Side-chain replacements in a minibinder for dTDP-fucosamine acetyltransferase

The target is dTDP-fucosamine acetyltransferase from Gammaproteobacteria: MSARASIDLLAWESEFFGRRLGRVVFDDAAPRLTPSALTGFALVQAKVAAQATAQMDALSAIGFRPVEGEMDCCYTLPACAGGAPVAGAAALPAAEMRLAGEADISALRVLAAQTLVQSRFRAPWFSDEERQRFYAQWVENAVRGSFDHLCLVAQEPDDISGLVTLRDIGGHAARIGLLAVSPAARGRGTGKLLCRAALGWCRSRGFRQLWVATQTANLPALRLYLASGARVVHAAHWLYREPHDSI

The starting binder is a helical protein of 68 residues: METKKEKIERMIKAAEEFQKERLEFLKEEIKGKAASKKDYKKRVKEKKKEGKENIKIAKKKIKMFVNN

This is the structural model for those sequences.
Amino acid sequence: MSARASIDLLAWESEFFGRRLGRVVFDDAAPRLTPSALTGFALVQAKVAAQATAQMDALSAIGFRPVEGEMDCCYTLPACAGGAPVAGAAALPAAEMRLAGEADISALRVLAAQTLVQSRFRAPWFSDEERQRFYAQWVENAVRGSFDHLCLVAQEPDDISGLVTLRDIGGHAARIGLLAVSPAARGRGTGKLLCRAALGWCRSRGFRQLWVATQTANLPALRLYLASGARVVHAAHWLYREPHDSI
Amino acid sequence: METKKEKIERMIKAAEEFQKERLEFLKEEIKGKAASKKDYKKRVKEKKKEGKENIKIAKKKIKMFVNN
């Protein structure tokens, strides 16, 4: 069985990793996807809804391999009584929470690189260095407000113990990009504190939804989000194909 | 329902609005720290340039991350 799809170039990821990366886009108007369509890419990625078994079988038949499962979760927020908030640093978090600044970037890059290890950016398709560099750049971008709009940090007397990044995705919805807790601070409720800070920021901004995704294998994160009031809304699988792989 | 194109446009608009609001927040911070009116204008100009670059980055990422 074959599927109708095209391959989109992932321009940003291709530039970042220095390889030509593509993504499958299923489209009934497209030609049937064949292995020859893949030869222009070093890696082709697909994200398939968990219930879309025909799409999954079609990709498997042409050599795509499973990478990880993903759960996308959503908090539904009640209408907030506040006015329009100021972007960037509108909500003041709890006393031990604060907005990250440029002086924090070096420490946050290390924290993100060390802790965000369960990822589709994994062997054999990506090296540990590539994954670490990707998440370090993501948190730096969040502090600078380029894609994720802000980074909140959990501050302890000597160290930053955790981070959470947030972005406005329009339509009264926001998304957590990254959430990381330092190994030294685990078991101390820092994950719950980060979720509460993210929800507080969303409420002060008048958001009605907060989205966060995690891997199906990351049960601690999933438990954290569910216990703090999120519900799972979407489940998906990531699959990859390297066109030069045998068999 | 919202099309993929409509979702991209909504997210780009949100990113643009965010950079405008971020600049106003940064202006207040700079006002408290600037040594002179010339220093204030220089710092604001730098942050405005950063905001334009941030919108370019956001547009590339939004177009790549929006799912069907």

The site centers on a target loop, Gly145 to Phe147, flanked by Arg144 and His149. The binder's first helix lies against this region and the target strand that carries Asp168, Ile169 and Gly170. Its second helix crosses the target's Ser146 and Phe147 and reaches Trp12, Glu13 and Glu15. Every structure and every effect on binding described here is computed rather than measured.

The first design, Q19E/M64Y, is predicted to weaken binding. In the starting complex, binder Gln19 hydrogen bonds to the backbone of target Gly145, while binder Met64 rests against target Glu13 and bonds through its own backbone to target Arg23. The variant cannot be placed reliably on the target, and the effects of its two replacements cannot be separated.

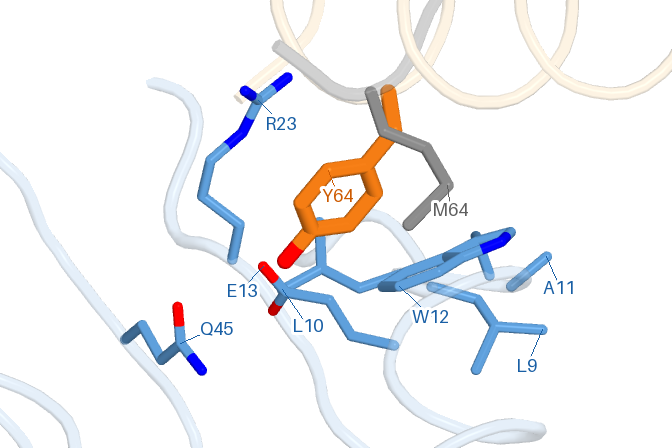
M64Y is overlaid on the earlier pose near target Trp12, Glu13 and Arg23, with the old side chain in gray, the new one in orange and target residues in blue. Dashes in these pictures mark polar contacts in a single prediction; only those that persist from model to model count as bonds in the text.

A14H also underperforms the starting binder in silico. Binder Ala14 sits against target Asp168, and with histidine there no dependable binding mode emerges. A methyl group may fit where an imidazole ring has too little room.

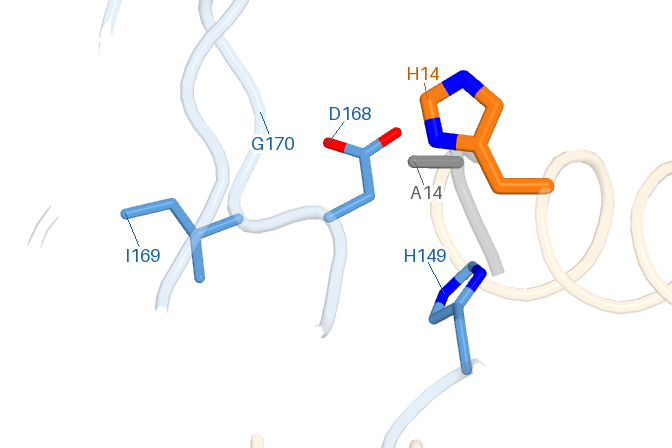
A14H is shown with target His149, Asp168, Ile169 and Gly170.

The replacement M11E is expected to hurt. Binder Met11 makes a nonpolar contact with target Ile169, whereas the glutamate variant has no well-defined pose. A carboxylate is probably a poor partner for that hydrocarbon side chain.

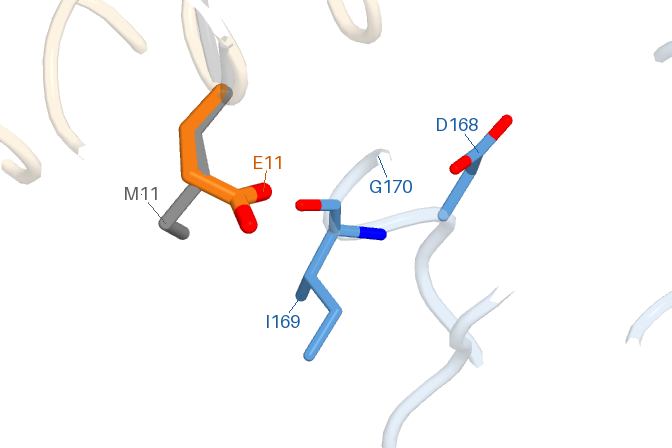
M11E is overlaid on the earlier pose beside target Asp168, Ile169 and Gly170.

With R22L/I57M, predicted binding weakens. Binder Arg22 donates a hydrogen bond to the backbone of target Arg144, and binder Ile57 only grazes target Ser146. Leucine cannot supply that bond, although the paired replacements and an uncertain pose leave the cause open.

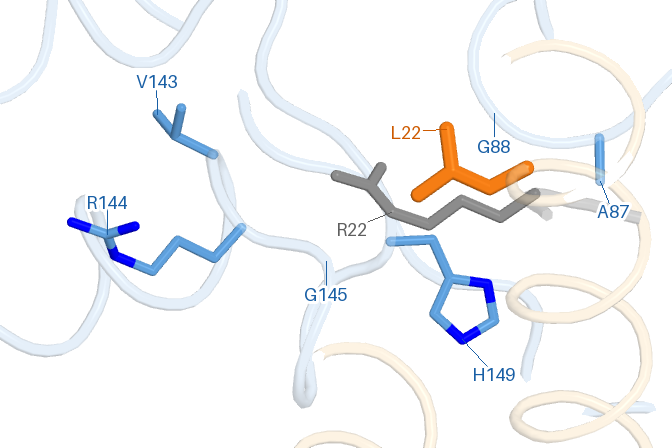
R22L is overlaid on the earlier pose near target Val143, Arg144 and Gly145.

The design A58F/K61R is predicted to strengthen binding and becomes the best design so far. Binder Ala58 scarcely reaches target Ser146 and Phe147, but phenylalanine lies against Phe147, as binder Ile62 now does too. At binder position 61, arginine keeps lysine's contacts with target Trp12 and Phe147. Fuller coverage of the Phe147 ring may explain the gain, though neither replacement can be credited alone. Both are carried forward.

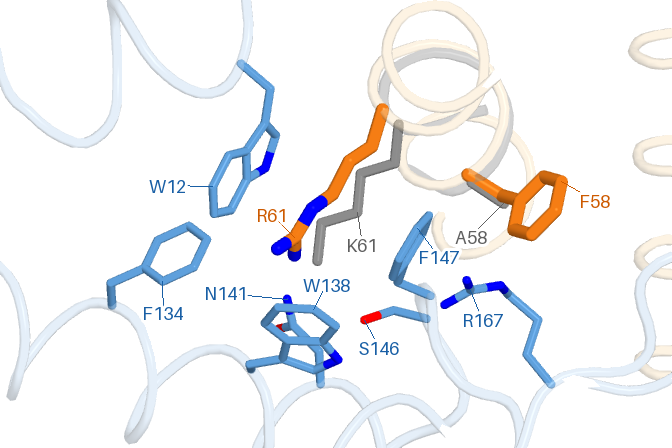
A58F and K61R are shown with target Trp12, Trp138, Ser146 and Phe147.

Adding K49E/N68I is expected to hurt greatly. Neither Lys49 nor Asn68 of the binder has a persistent contact with the target at this stage, yet the variant cannot be positioned with confidence. The contacts do not explain this result.

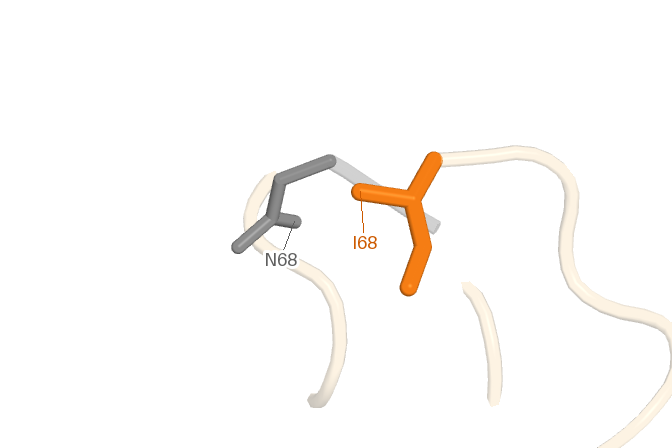
N68I is shown, with no target residue near enough to draw.

K4E outperforms the best design so far by a wide margin in silico and is kept. Binder Lys4 only brushes target Asp8, whereas glutamate forms a salt bridge with target Arg23, which apparently outweighs repulsion from Asp8. At the binder's other end, the backbone of Asn67 gains a hydrogen bond to target Lys47, and Asn68 gains bonds to target Glu70 and Arg167. Hydrogen bonds from binder Arg10 to target Gly170 and from binder Met64 to target Arg23 disappear, so the benefit may reflect a wider adjustment as well as the new ion pair.

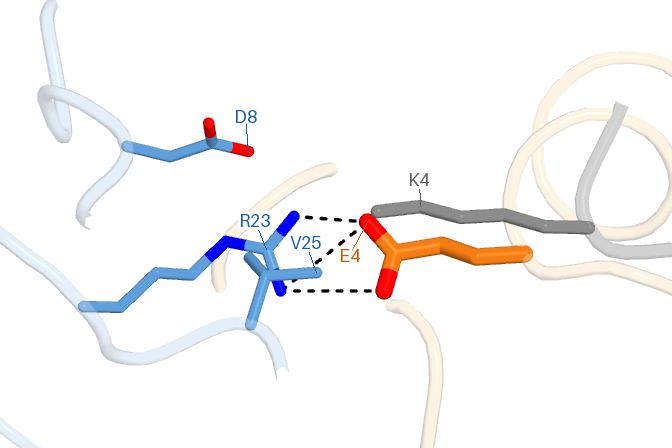
K4E is shown with target Asp8, Arg23 and Val25.

On this new background, R61Q is predicted to weaken binding. Glutamine touches target Trp12 and Phe147 just as arginine does. Nearby, binder Lys60, Ile62 and Met64 lose packing against target Ala11, Phe147 and Phe121, respectively, while binder Lys63 gains a salt bridge to target Asp8 and binder Phe65 meets target Arg167. These mixed changes give no clear cause.

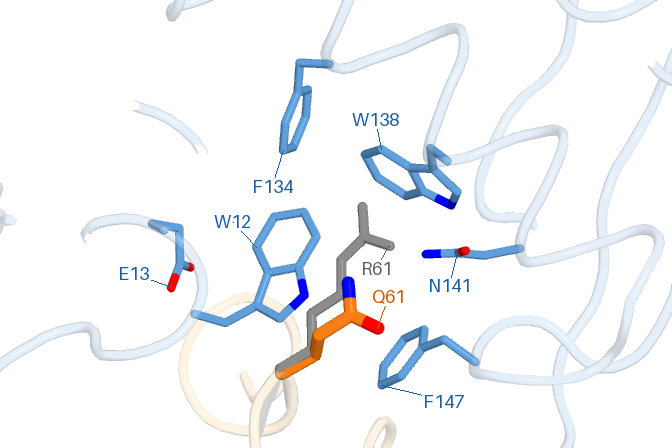
R61Q is shown with target Trp12, Trp138 and Phe147.

The pair M11I/A14L underperforms severely in silico. The original binder residues rest on target Ile169 and Asp168, and the variant finds no convincing placement. Both replacements are nonpolar, which suggests that shape matters along this strand. Leucine may crowd position 14, as histidine may have, but isoleucine could also contribute.

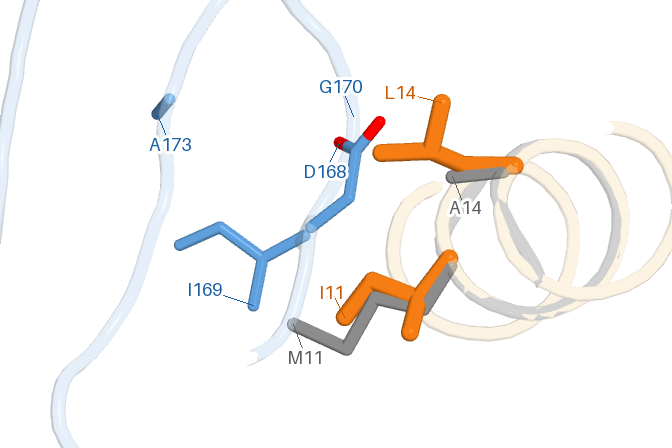
M11I and A14L are overlaid on the earlier pose beside target Asp168, Ile169 and Gly170.

R61V is expected to help, and it joins K4E and A58F in the best design so far. Valine retains the contacts with target Trp12 and Phe147. Binder Ile57 now also packs against Phe147, and binder Lys63 pairs with target Asp8 while approaching the like charge of target Arg23. Binder Ile62 and Met64 lose their contacts with target Phe147 and Phe121. Several of these shifts also accompany glutamine, so the likelier distinction is that compact, nonpolar valine suits the aromatic surface, arginine's long aliphatic stem serves partly, and a shorter polar side chain serves less well.

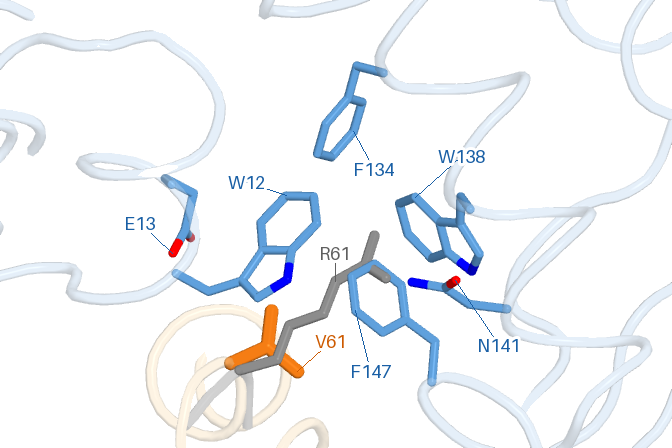
R61V is shown with target Trp12, Phe134, Trp138 and Phe147.

Made as a single replacement, Q19E weakens predicted binding. Binder Gln19 hydrogen bonds to the backbone of target Gly145, which glutamate hardly touches. The bond from binder Arg22 to target Arg144 is also lost, although binder Phe18 gains contact with target Leu150. An amide can donate a hydrogen bond to a backbone carbonyl and a carboxylate cannot, which plausibly accounts for the difference.

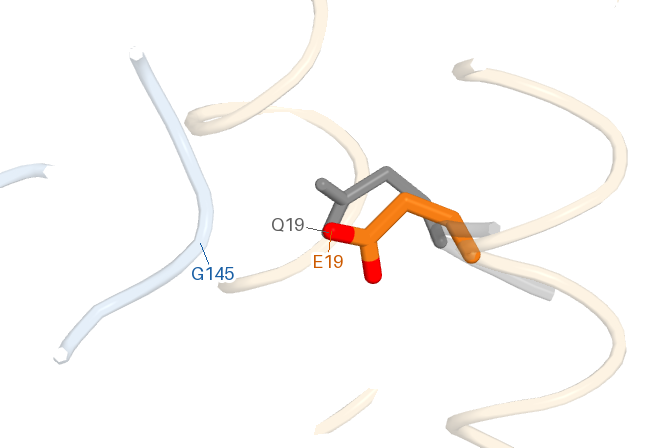
Q19E is shown beside target Gly145.

The charge reversal K63D leaves predicted binding essentially unchanged and is not kept. Binder Lys63 forms a salt bridge with target Asp8 while lying against positive Arg23. Aspartate instead pairs with Arg23 and lies near negative Asp8. Each residue meets both attraction and repulsion, so the exchange appears to be even.

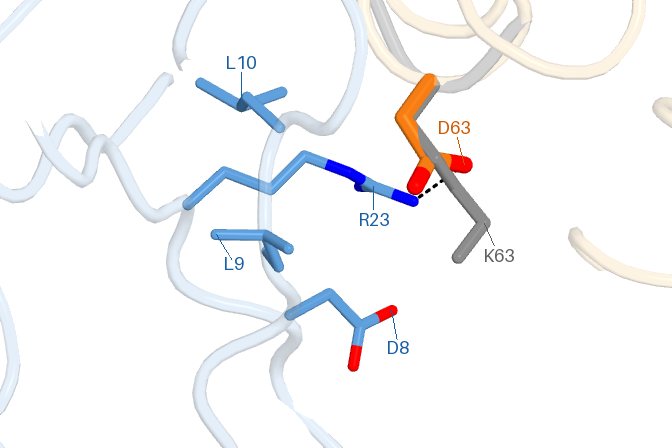
K63D is shown with target Asp8, Leu10 and Arg23.

M11S is predicted to weaken binding sharply. Serine at binder position 11 scarcely reaches target Ile169, against which methionine packs. Binder Arg22, Ile57 and Lys60 also lose contacts, and new packing by binder Phe58 and Ile62 evidently does not compensate. Together with the earlier designs, this suggests that Ile169 is best met by a long, flexible, nonpolar side chain.

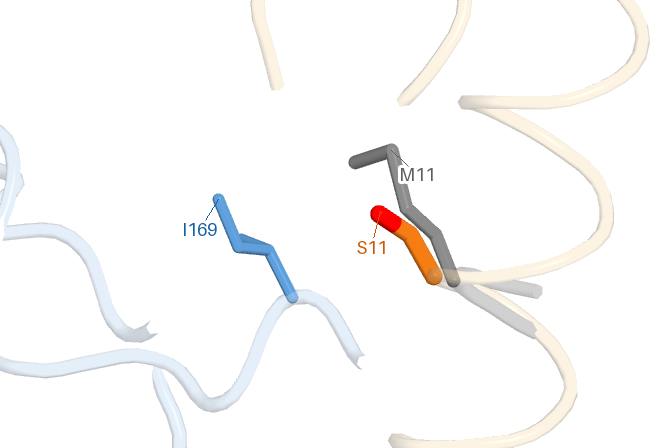
M11S is shown beside target Ile169.

The design F58N/V61L underperforms markedly in silico. Binder Phe58 by now touches target Ser146, Phe147 and Arg167 only lightly, and asparagine in its place packs against Phe147. Leucine keeps valine's aromatic partners, but binder Ile57 and Lys60 lose their packing on target Phe147 and Ala11. Either added polarity at 58 or added bulk at 61 could disturb the seating of the helix.

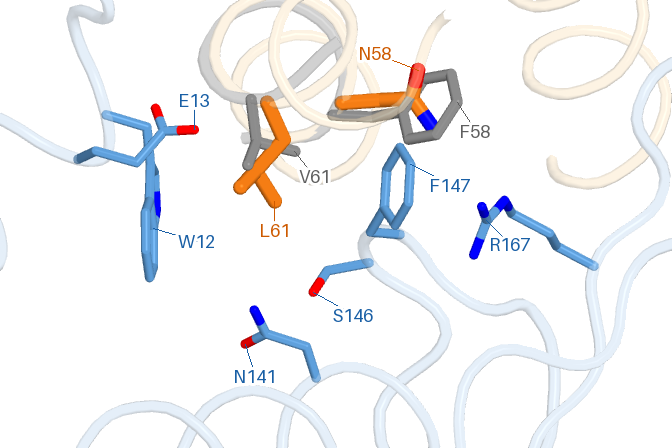
F58N and V61L are shown with target Trp12, Ser146, Phe147 and Arg167.

R22Q is expected to hurt substantially. Binder Arg22 reaches the backbone of target Arg144, whereas the glutamine variant yields no trustworthy pose. Glutamine can donate hydrogen bonds, but it may be too short to make this one.

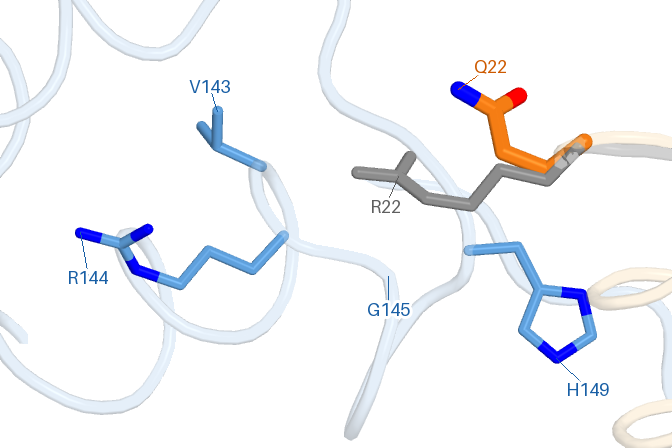
R22Q is overlaid on the earlier pose near target Arg144, Gly145 and His149.

At the same binder position, R22Y is predicted to weaken binding. The hydrogen bond to target Arg144 disappears, and tyrosine makes no lasting contact in its place. Leucine, glutamine and tyrosine all lack arginine's combination of reach, flexibility and a charged donor group, which this backbone site seems to favor.

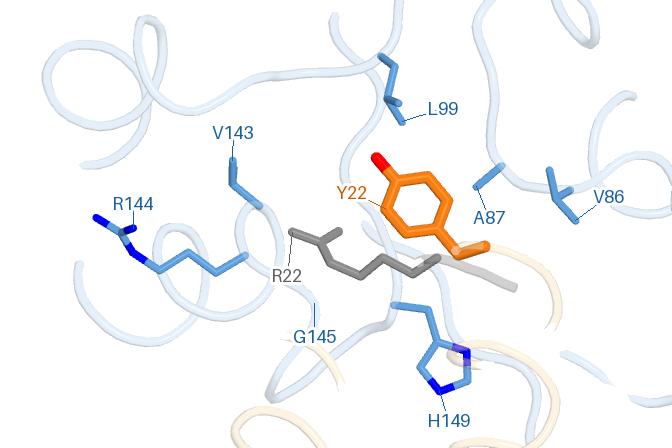
R22Y is shown with target Val143, Arg144, Gly145 and His149.

A15K performs about as well in silico as the best design so far, and alanine is retained. Binder Ala15 just grazes target His149. Lysine lies against that residue and hydrogen bonds to the target backbone from Gly145 to Asp148. The cost of desolvating and ordering a lysine may cancel the value of these added contacts.

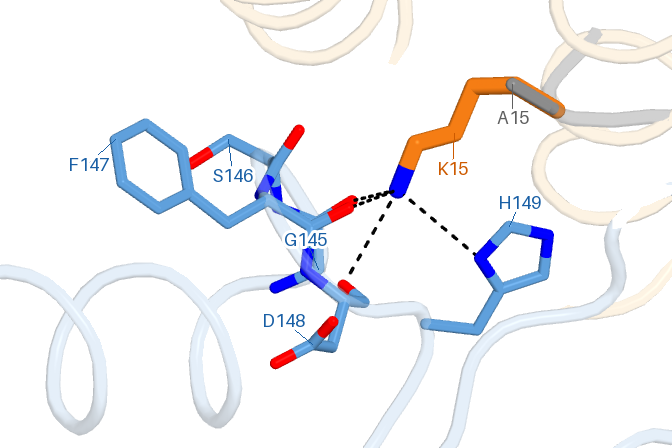
A15K is shown with the target segment from Gly145 to His149.

The replacement F65W is expected to hurt. Both rings at binder position 65 pack against target Trp138, Phe147 and Arg167, but with tryptophan, binder Met64 loses contact with target Trp138 and binder Lys60 with target Ala11. The larger indole may keep its own partners at the expense of its neighbors.

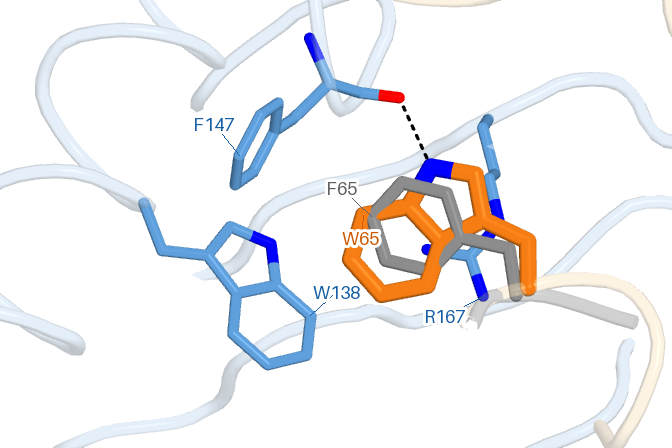
F65W is shown with target Trp138, Phe147 and Arg167.

The best design overall is K4E/A58F/K61V, which has a confidently modelled interface and far outperforms the starting binder in silico: METEKEKIERMIKAAEEFQKERLEFLKEEIKGKAASKKDYKKRVKEKKKEGKENIKIFKKVIKMFVNN

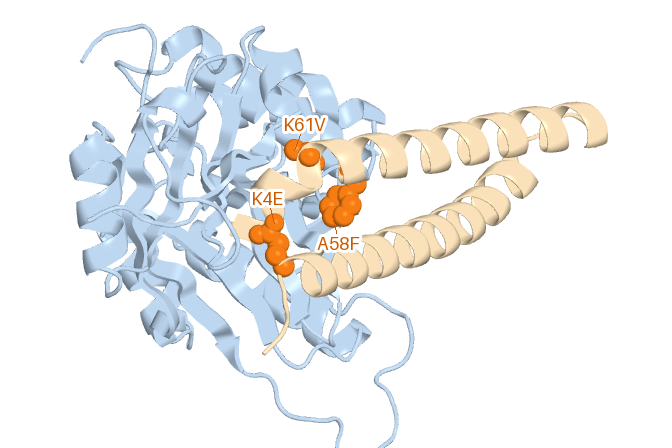
The final complex is shown with the target in pale blue, the binder in pale orange and the side chains of K4E/A58F/K61V as orange spheres.

Along the binder's first helix, the predictions favor glutamate at position 4 to pair with target Arg23, methionine at 11 to cover target Ile169, and a small residue at 14 against target Asp168. They also favor the hydrogen bond donors Gln19 and Arg22, which engage the target backbone at Gly145 and Arg144. Along the second helix, they favor nonpolar packing on the target's Trp12, Trp138 and Phe147, supplied by binder Ile57, a compact Val61, Met64 and Phe65. Binder Phe58 belongs to the favored combination, although its own contribution is never isolated.

The predictions argue against short polar or acidic residues at binder position 11, bulk at 14, a carboxylate at 19, removal of arginine at 22, glutamine at 61 and a larger ring at 65. Reversing the charge at 63 or adding lysine's hydrogen bonds at 15 brings no expected gain in binding.